# Changing a nanobody against a SIMPL domain protein

The target is a SIMPL domain-containing protein from Novosphingobium.

Target sequence: MLTIAPKGPVVSLNVGDSVEQAPDIAILHISLITRNRETPAAVAANNAGLAKLKTALMAKGVLASDIKQGGLSAHDEFEGEGGARHRKGFMIENYIQVKLRKLDGLNDVMGAAVAAGATSTGNLQFDVANKSAIMDRLIANATAQGRSRAMIHAQANGFSSVRLLSVTESEARMALFAPPAPRFMPREGETVPLDLTPRPVTISVSLAMAFELTN

Starting nanobody, numbered sequentially along the chain: QVQLQESGGGLVQAGGSLRLSCAASGRAFRASAMGWFRQAPGKEREFVAAISRSGGSTKYVDSVKGRFTISRDNSKNTVYLEMNSLKPEDTAVYYCGALFWDFSDADDGIDYFYWGQGTQVTVSS

In silico complex, binder last:
Amino acid sequence: MLTIAPKGPVVSLNVGDSVEQAPDIAILHISLITRNRETPAAVAANNAGLAKLKTALMAKGVLASDIKQGGLSAHDEFEGEGGARHRKGFMIENYIQVKLRKLDGLNDVMGAAVAAGATSTGNLQFDVANKSAIMDRLIANATAQGRSRAMIHAQANGFSSVRLLSVTESEARMALFAPPAPRFMPREGETVPLDLTPRPVTISVSLAMAFELTN
Amino acid sequence: QVQLQESGGGLVQAGGSLRLSCAASGRAFRASAMGWFRQAPGKEREFVAAISRSGGSTKYVDSVKGRFTISRDNSKNTVYLEMNSLKPEDTAVYYCGALFWDFSDADDGIDYFYWGQGTQVTVSS
């Protein structure tokens, strides 16, 4: 492929745009633990608990497709020490991710999960459902800024126009943003502390642009 | 339940080295892939590196390839991030996280089930 080399001076610019966006979805992580002396019973209880959990979540408006069953930890449990160890039973921990598309139902969904037998919660994260549309707007705005700045350079150097040569979009815009949950162990009788109100997410783009100054 | 604790952060001159550790409590460590993410002031948390549950596969963000090495010691329930040739741009709070499903998603922070509190790394010019 032939690359057209610039005939005039080149200006290279870094521009960007960003927006503060209120999150509109939440990602809830849940674990479900079952234990039994007999392995098949522990498995059966876990399967039944998962079905009960899914039913309870769906009754609160969670879509089945938004319930992701991820990892599984399953192993024998022992008690005693050293050579006196003996098998106590079998434990299964199932890890489940739940997407909530409406934040106003978060407490109801968490309550339904606990009532259905969820053992604990992991990280609670917040996100923006339609980041793609926001990113498209930021790219358009940053592009316009880059061209405007390139025109200022062109005019200052006796040129009347600019021609875009290249654009490189930064890969550093990880848009997933949730404050880390406080790390603490709830005590008996304590509520989980929380400001569950999410903070705005910053969504941003950076462009490296090069323009030829032309007439 | 898994709890994660980062350590090894600090102040270092550009070009220097640091080794971060992430100690995990609980038996689920061996069932998880582990990742390192970082968050610079005013920026979003970004992926740095991840290692599969066996240690057989690793991922890195392009900006740290060749400089950072992730490893794990399953006998100590610990994951490490060896950081060499540090630059001021590497200044951030570094977080470790645990992932309990497909390693192909290891660069997506939304899929991480547990996170540590973070450790500050500051690289002076």

All structures and changes in binding here come from prediction, not measurement.

## I110L

In the binder's CDR3, I110 rests against target I27 and D127, and its backbone hydrogen-bonds to target H29. Is I110L a change to regret ordering?

No, predicted binding improves. Leucine keeps the H29 bond, adds a backbone bond to target Q97 and lies against Q125 instead. Moving the side chain's branch outward may help the backbone settle against these strands. This design becomes the parent, the best so far, on which further changes are made.

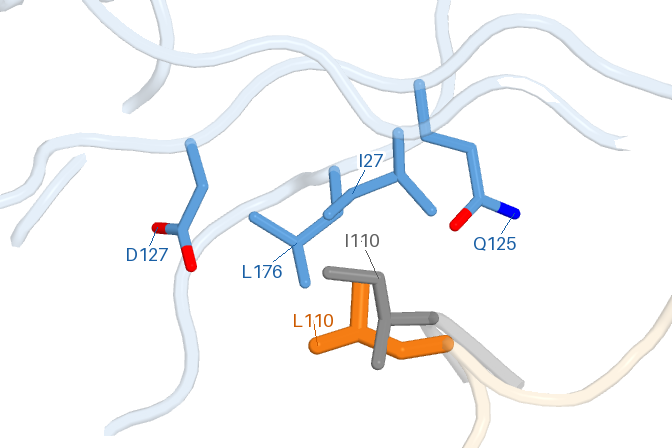
I110L, with the old side chain gray, the new one orange, and target I27, Q125, D127 and L176 blue. Each close-up shows one of several predicted models, with close polar atoms joined by dashes; the discussion ignores those that don't recur across predictions.

## F113Y

Binder F113, in CDR3, sits among target H29, I30, S31, Y95 and G122. Does F113Y bind more tightly or more loosely than the parent?

Far more loosely, by prediction, and no reliable binding arrangement emerges. The site may lack room or a partner for the added hydroxyl. The parent stays.

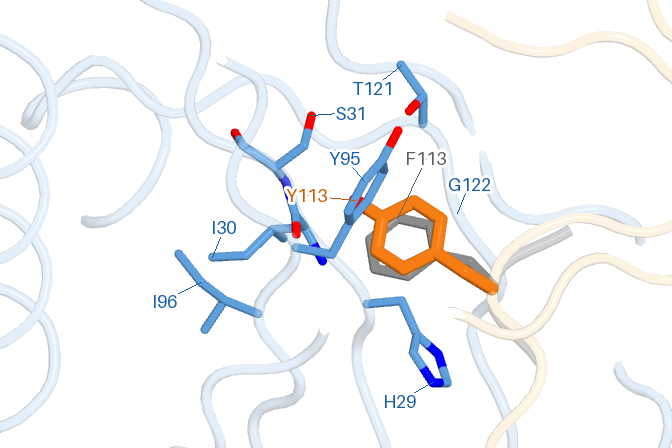
F113Y beside target H29, I30, S31 and Y95.

## W101L

Binder W101, in CDR3, spreads across target H29, K68, G71, Y95, I96 and Q97. How does W101L look for binding?

Very promising: predicted binding improves greatly. Leucine touches only Q97, but binder F100 gains a backbone hydrogen bond with target G71. Removing the bulky ring probably lets the loop meet that strand, outweighing a lost salt bridge between binder D111 and target K68. This is the new parent.

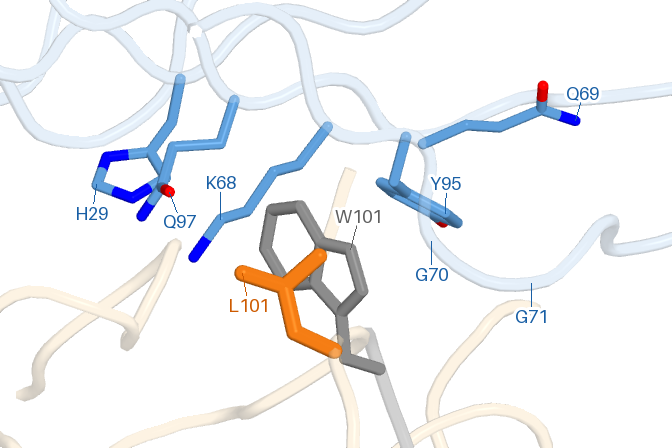
W101L near target H29, K68, G71, Y95 and Q97.

## A28W + F100Y + L101T + G109F

Binder A28, in CDR1, touches target Y95, as does F100 alongside its G71 bond. L101 meets target Q97, and G109's backbone bonds to target Q125. Does this design outperform the parent?

No, it is predicted to underperform badly, with no dependable placement. Added bulk could crowd the interface, but no single change can be blamed. The parent stays.

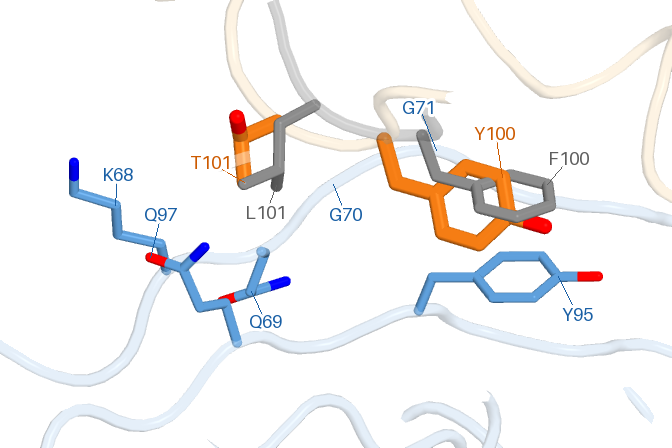
F100Y and L101T near target G71, Y95 and Q97.

## A28V

Binder A28 sets its methyl group against target Y95. How would A28V change engagement with the target?

Predicted engagement is about unchanged. Valine makes no lasting contact and binder F100 loses its G71 bond, while binder R27 gains a salt bridge to target E93 and a hydrogen bond to Y95. These may cancel out. The parent stays.

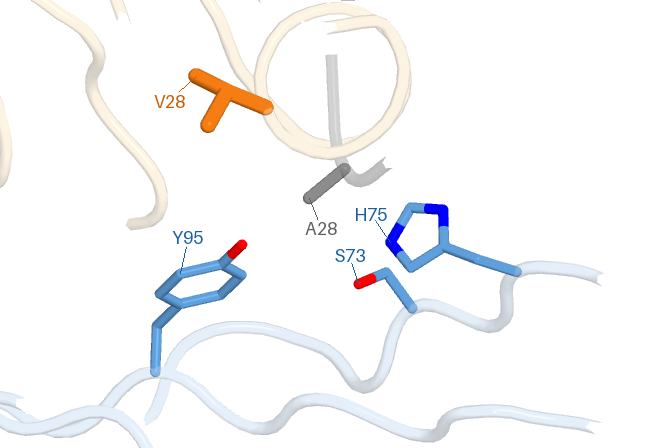
A28V near target S73, H75 and Y95.

## A28W + L101E + L110H + D111Q

Binder A28 touches target Y95, while L101, L110 and D111 all meet target Q97; L110 also reaches H29, Q125 and D127. Would you keep this design or drop it?

Drop it; predicted binding suffers greatly. Binder E101 forms a salt bridge with target K68, H110 hydrogen-bonds to D127, and Q111 still bonds to Q97. However, position 110 loses its Q97 bond and W28 only grazes the target. New polar pairs may not repay the cost of shedding water, though the cause is not isolated.

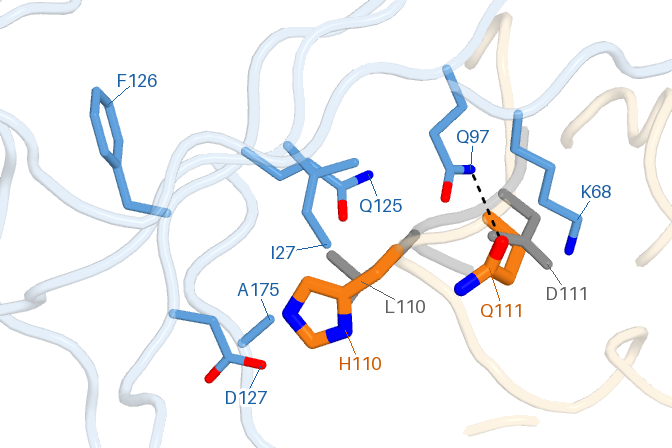
L110H and D111Q near target I27, Q97, Q125 and D127.

## S32A + L99D + L110Y + D111S

Binder S32 (CDR1) and L99 (CDR3) make no lasting target contact. L110 lies against target Q125 and D127, and D111 hydrogen-bonds to target Q97. Would this be an order to regret?

No, predicted binding improves. Y110 keeps the backbone bonds to target H29 and Q97, covers I27, Q125, F126 and D127, and hydrogen-bonds to F126's backbone. S111 only brushes the target, while A32 and D99 stay clear. Tyrosine's broad ring and polar tip plausibly help, but credit belongs to the set, which becomes the parent.

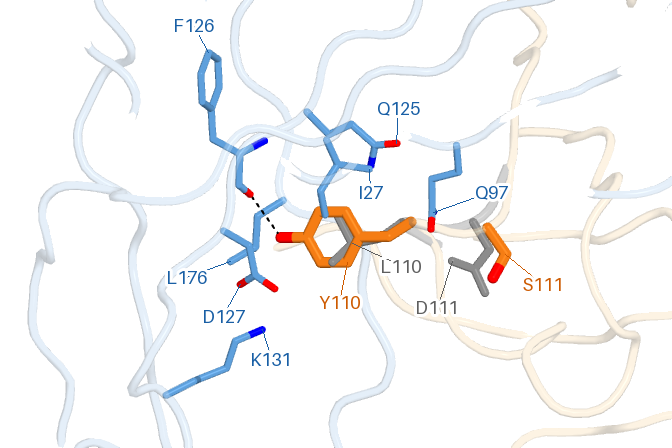
L110Y and D111S near target I27, Q97, Q125, F126 and D127.

## A28T

Binder A28 still touches target Y95. Is A28T expected to bind more tightly or more loosely than the parent?

Much more loosely. Threonine only skims target E93 and Y95, and binder Q1 loses its backbone bonds to both. Its hydroxyl may be poorly accommodated, since similarly sized valine was tolerated, although in an earlier parent. The change is dropped.

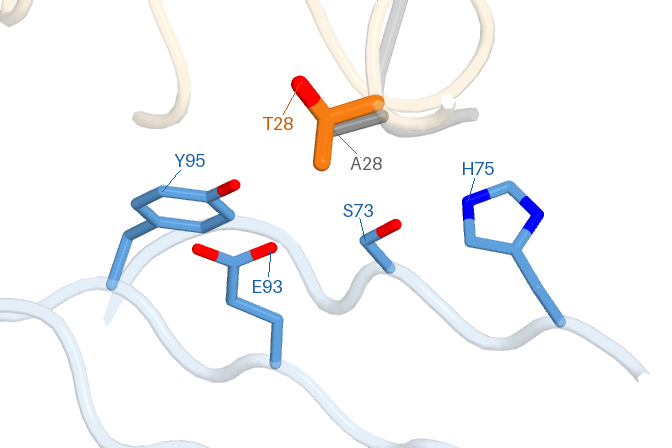
A28T near target S73, E93 and Y95.

## Y110L + S111Y + Y112S + Y114W

In the binder's CDR3, Y110 covers target I27 and Q125 through D127, S111 brushes H29 and Q97, Y112's backbone bonds to N123, and Y114 touches Y95 and T121. How does this design look?

Poor; predicted binding deteriorates sharply, with no credible docking. Leucine served at 110 earlier, so the other changes or their combination are likelier causes. The parent stays.

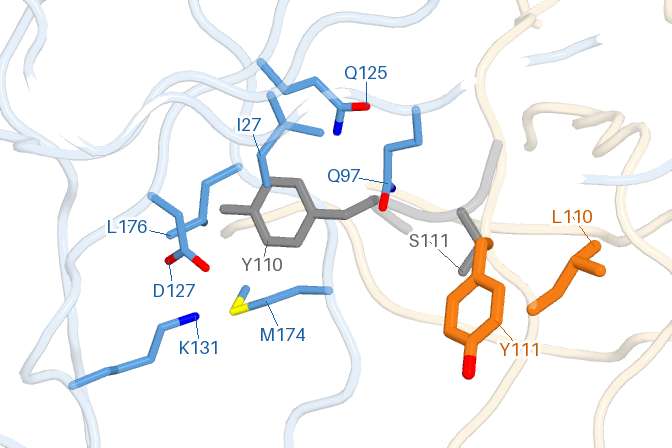
Y110L and S111Y, overlaid on the parent's pose, near target I27, Q97, Q125 and D127.

## F100Y

Binder F100 leans on target Y95 and shares a backbone bond with G71. Does F100Y outperform the parent?

No, they are predicted to perform alike. The ring still meets Y95, though the G71 bond goes, as do binder Q1's bonds to target E93 and Y95. Those bonds therefore seem dispensable here, and the hydroxyl tolerable. The parent stays.

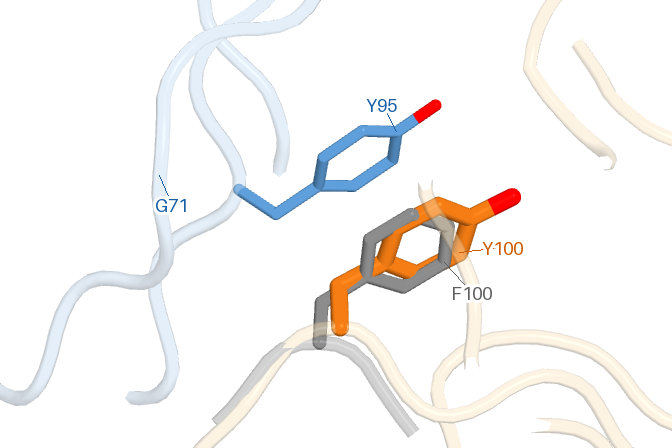
F100Y beside target G71 and Y95.

## D105Q

Binder D105, in CDR3, makes only glancing contact with target K68. How would D105Q change engagement?

It leaves predicted engagement about the same. Glutamine is just as distant a partner, so the negative charge probably contributes little. The parent stays.

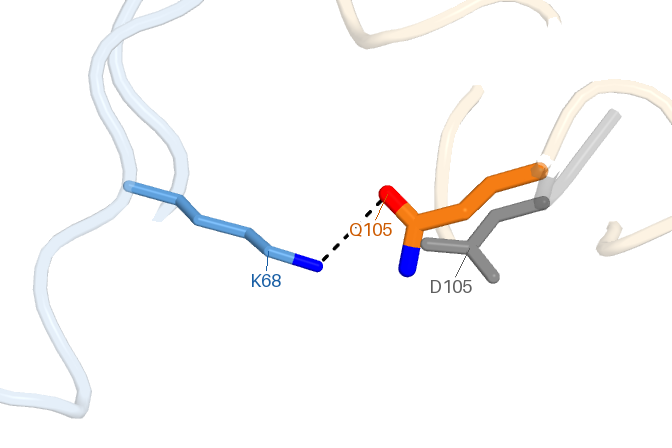
D105Q near target K68.

## R27N + A28S + Y112A + F113Y

Binder R27 (CDR1) touches target H75, A28 touches Y95, and Y112 bonds to N123. F113 now nestles among target H29, Y95, I96, Q97 and T121. Keep this design or drop it?

Drop it; predicted binding falls steeply and its position is uncertain. F113Y did similar damage alone and could be enough to explain this.

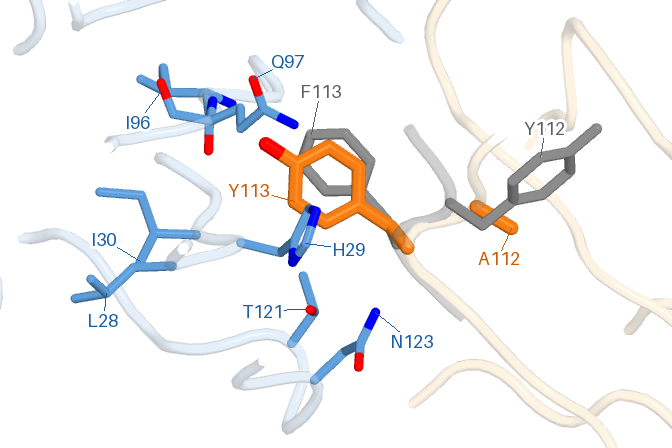
F113Y and Y112A, overlaid on the parent's pose, near target H29, I96, T121 and N123.

## D107P

Binder D107, in CDR3, forms a salt bridge with R173 in a target loop. Would you regret ordering D107P?

Probably; predicted binding gets much worse. Proline loses the contact and the binder repositions, pulling its A28, A31 and R45 off target Y95, S73 and F177. Either the missing charge or proline's rigid backbone could be responsible. The parent stays.

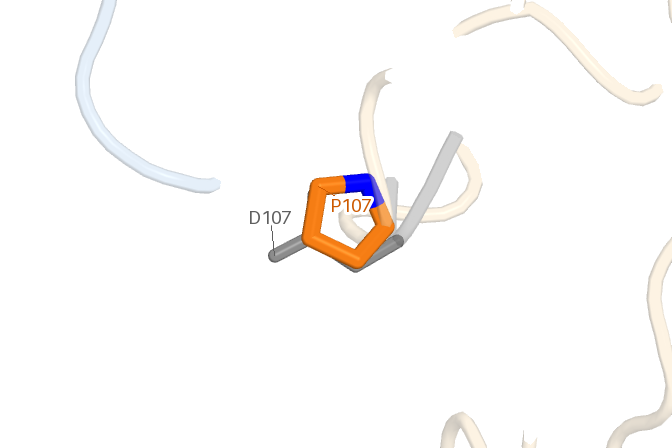
D107P, with the old binder overlaid on the new pose and no target residue near enough to draw.

## F113V

Binder F113 bridges target H29, the Y95 strand and the T121 loop. Does F113V bind more tightly or more loosely?

Far more loosely, by prediction, with no convincing complex. Valine probably leaves the site underfilled. Taken with F113Y, this suggests a need for a large, wholly nonpolar side chain. The parent stays.

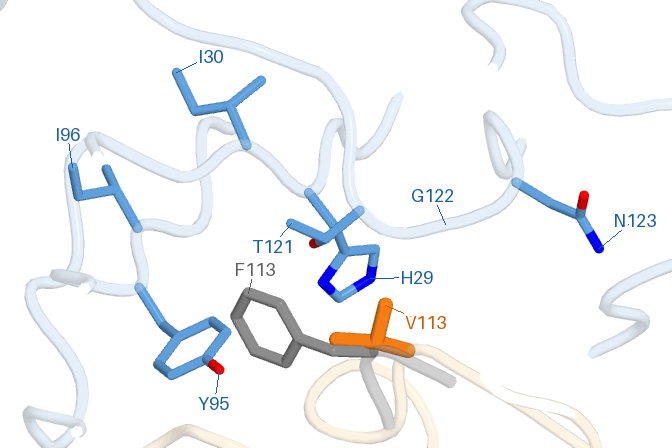
F113V among target H29, Y95, I96 and T121.

## R27Y + F100Q + L101R + G109N

Binder R27, F100 and L101 touch target H75, Y95 and Q97 respectively, while G109 skims Q125 and A175. How does this set look for binding?

Poor; predicted binding drops heavily, and no trustworthy pose results. Losing the ring at 100 or bringing arginine near target K68 might hurt, but neither is tested alone. The parent stays.

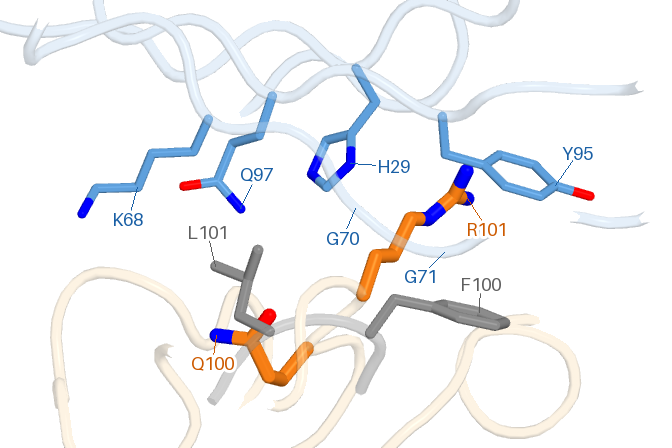
L101R and F100Q near target K68, G71, Y95 and Q97.

## Y114D

Binder Y114 rests against target Y95 and T121. Does Y114D outperform the parent?

No, it is predicted to underperform by a wide margin. Aspartate holds no target contact. It likely cannot replace the ring's surface, and nearby target E93 may repel it. The parent stays.

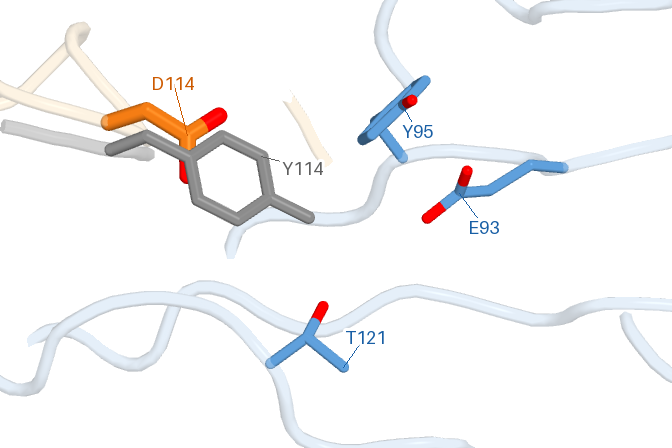
Y114D near target E93, Y95 and T121.

## A31G + D107E + G109Y + Y112L

Binder A31 (CDR1) touches target S73, D107 pairs with R173, G109 skims Q125 and A175, and Y112 bonds to N123. How would these changes affect engagement?

They greatly weaken predicted engagement, leaving the binder without a reliable placement. Replacing glycine may restrict the loop, but the cause remains unresolved. The parent stays.

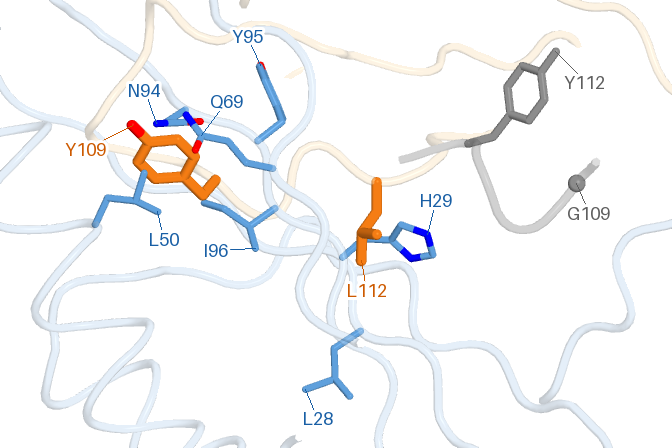
G109Y and Y112L, overlaid on the parent's pose, near target H29, Q69, Y95 and I96.

## F100W + D105L + Y110F + Y112V

Binder F100 meets target G71 and Y95, D105 brushes K68, Y110 spans H29, Q97 and Q125 through D127, and Y112 bonds to N123. Would you keep this design?

Drop it; predicted binding suffers greatly. W100 and V112 retain their backbone bonds and L105 stays clear, but the binder moves and F110 merely grazes target F177. Losing the anchor at 110 may matter, though the hydroxyl's role is not isolated.

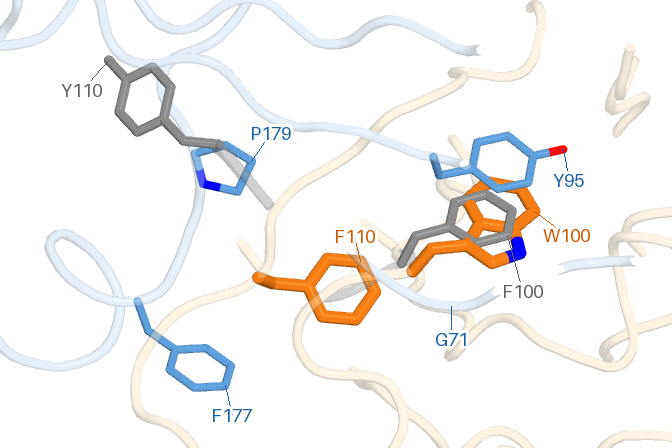
Y110F and F100W, with the old binder overlaid on the new pose, near target G71, Y95, F177 and P179.

## What this target wants

The best design carries S32A + L99D + W101L + I110Y + D111S. It is predicted to bind far better than the start, with moderate confidence in its interface.

Its sequence: QVQLQESGGGLVQAGGSLRLSCAASGRAFRAAAMGWFRQAPGKEREFVAAISRSGGSTKYVDSVKGRFTISRDNSKNTVYLEMNSLKPEDTAVYYCGADFLDFSDADDGYSYFYWGQGTQVTVSS

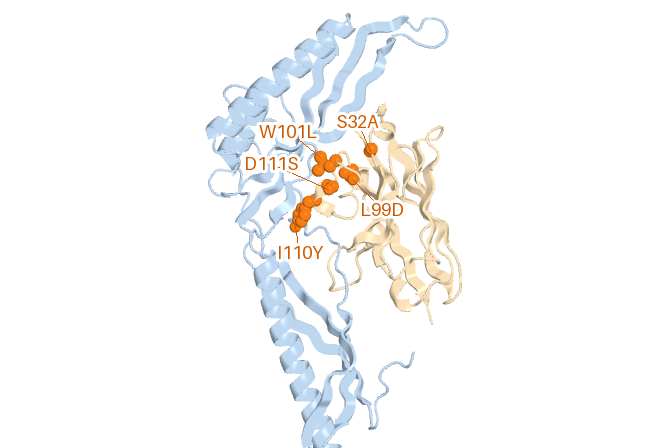
The final complex, with the target pale blue, the binder pale orange, and side chains that differ from the start as orange spheres.

The predictions favor a binder whose CDR3 lies closely along the target's strands around H29, Y95 and Q97. They favor phenylalanine at binder 113, and keeping rings at 100 and 114 against target Y95. Leucine suits 101 much better than tryptophan, despite touching less. Position 110 supplies backbone bonds to target H29 and Q97; leucine beats isoleucine there, and tyrosine belongs to the best combination. Aspartate at 107 pairs with target R173, and alanine is a safe choice at 28.

The predictions argue against tyrosine or valine at binder 113, aspartate at 114, proline at 107 and threonine at 28. Tyrosine at 100 and glutamine at 105 are tolerated but bring no expected gain.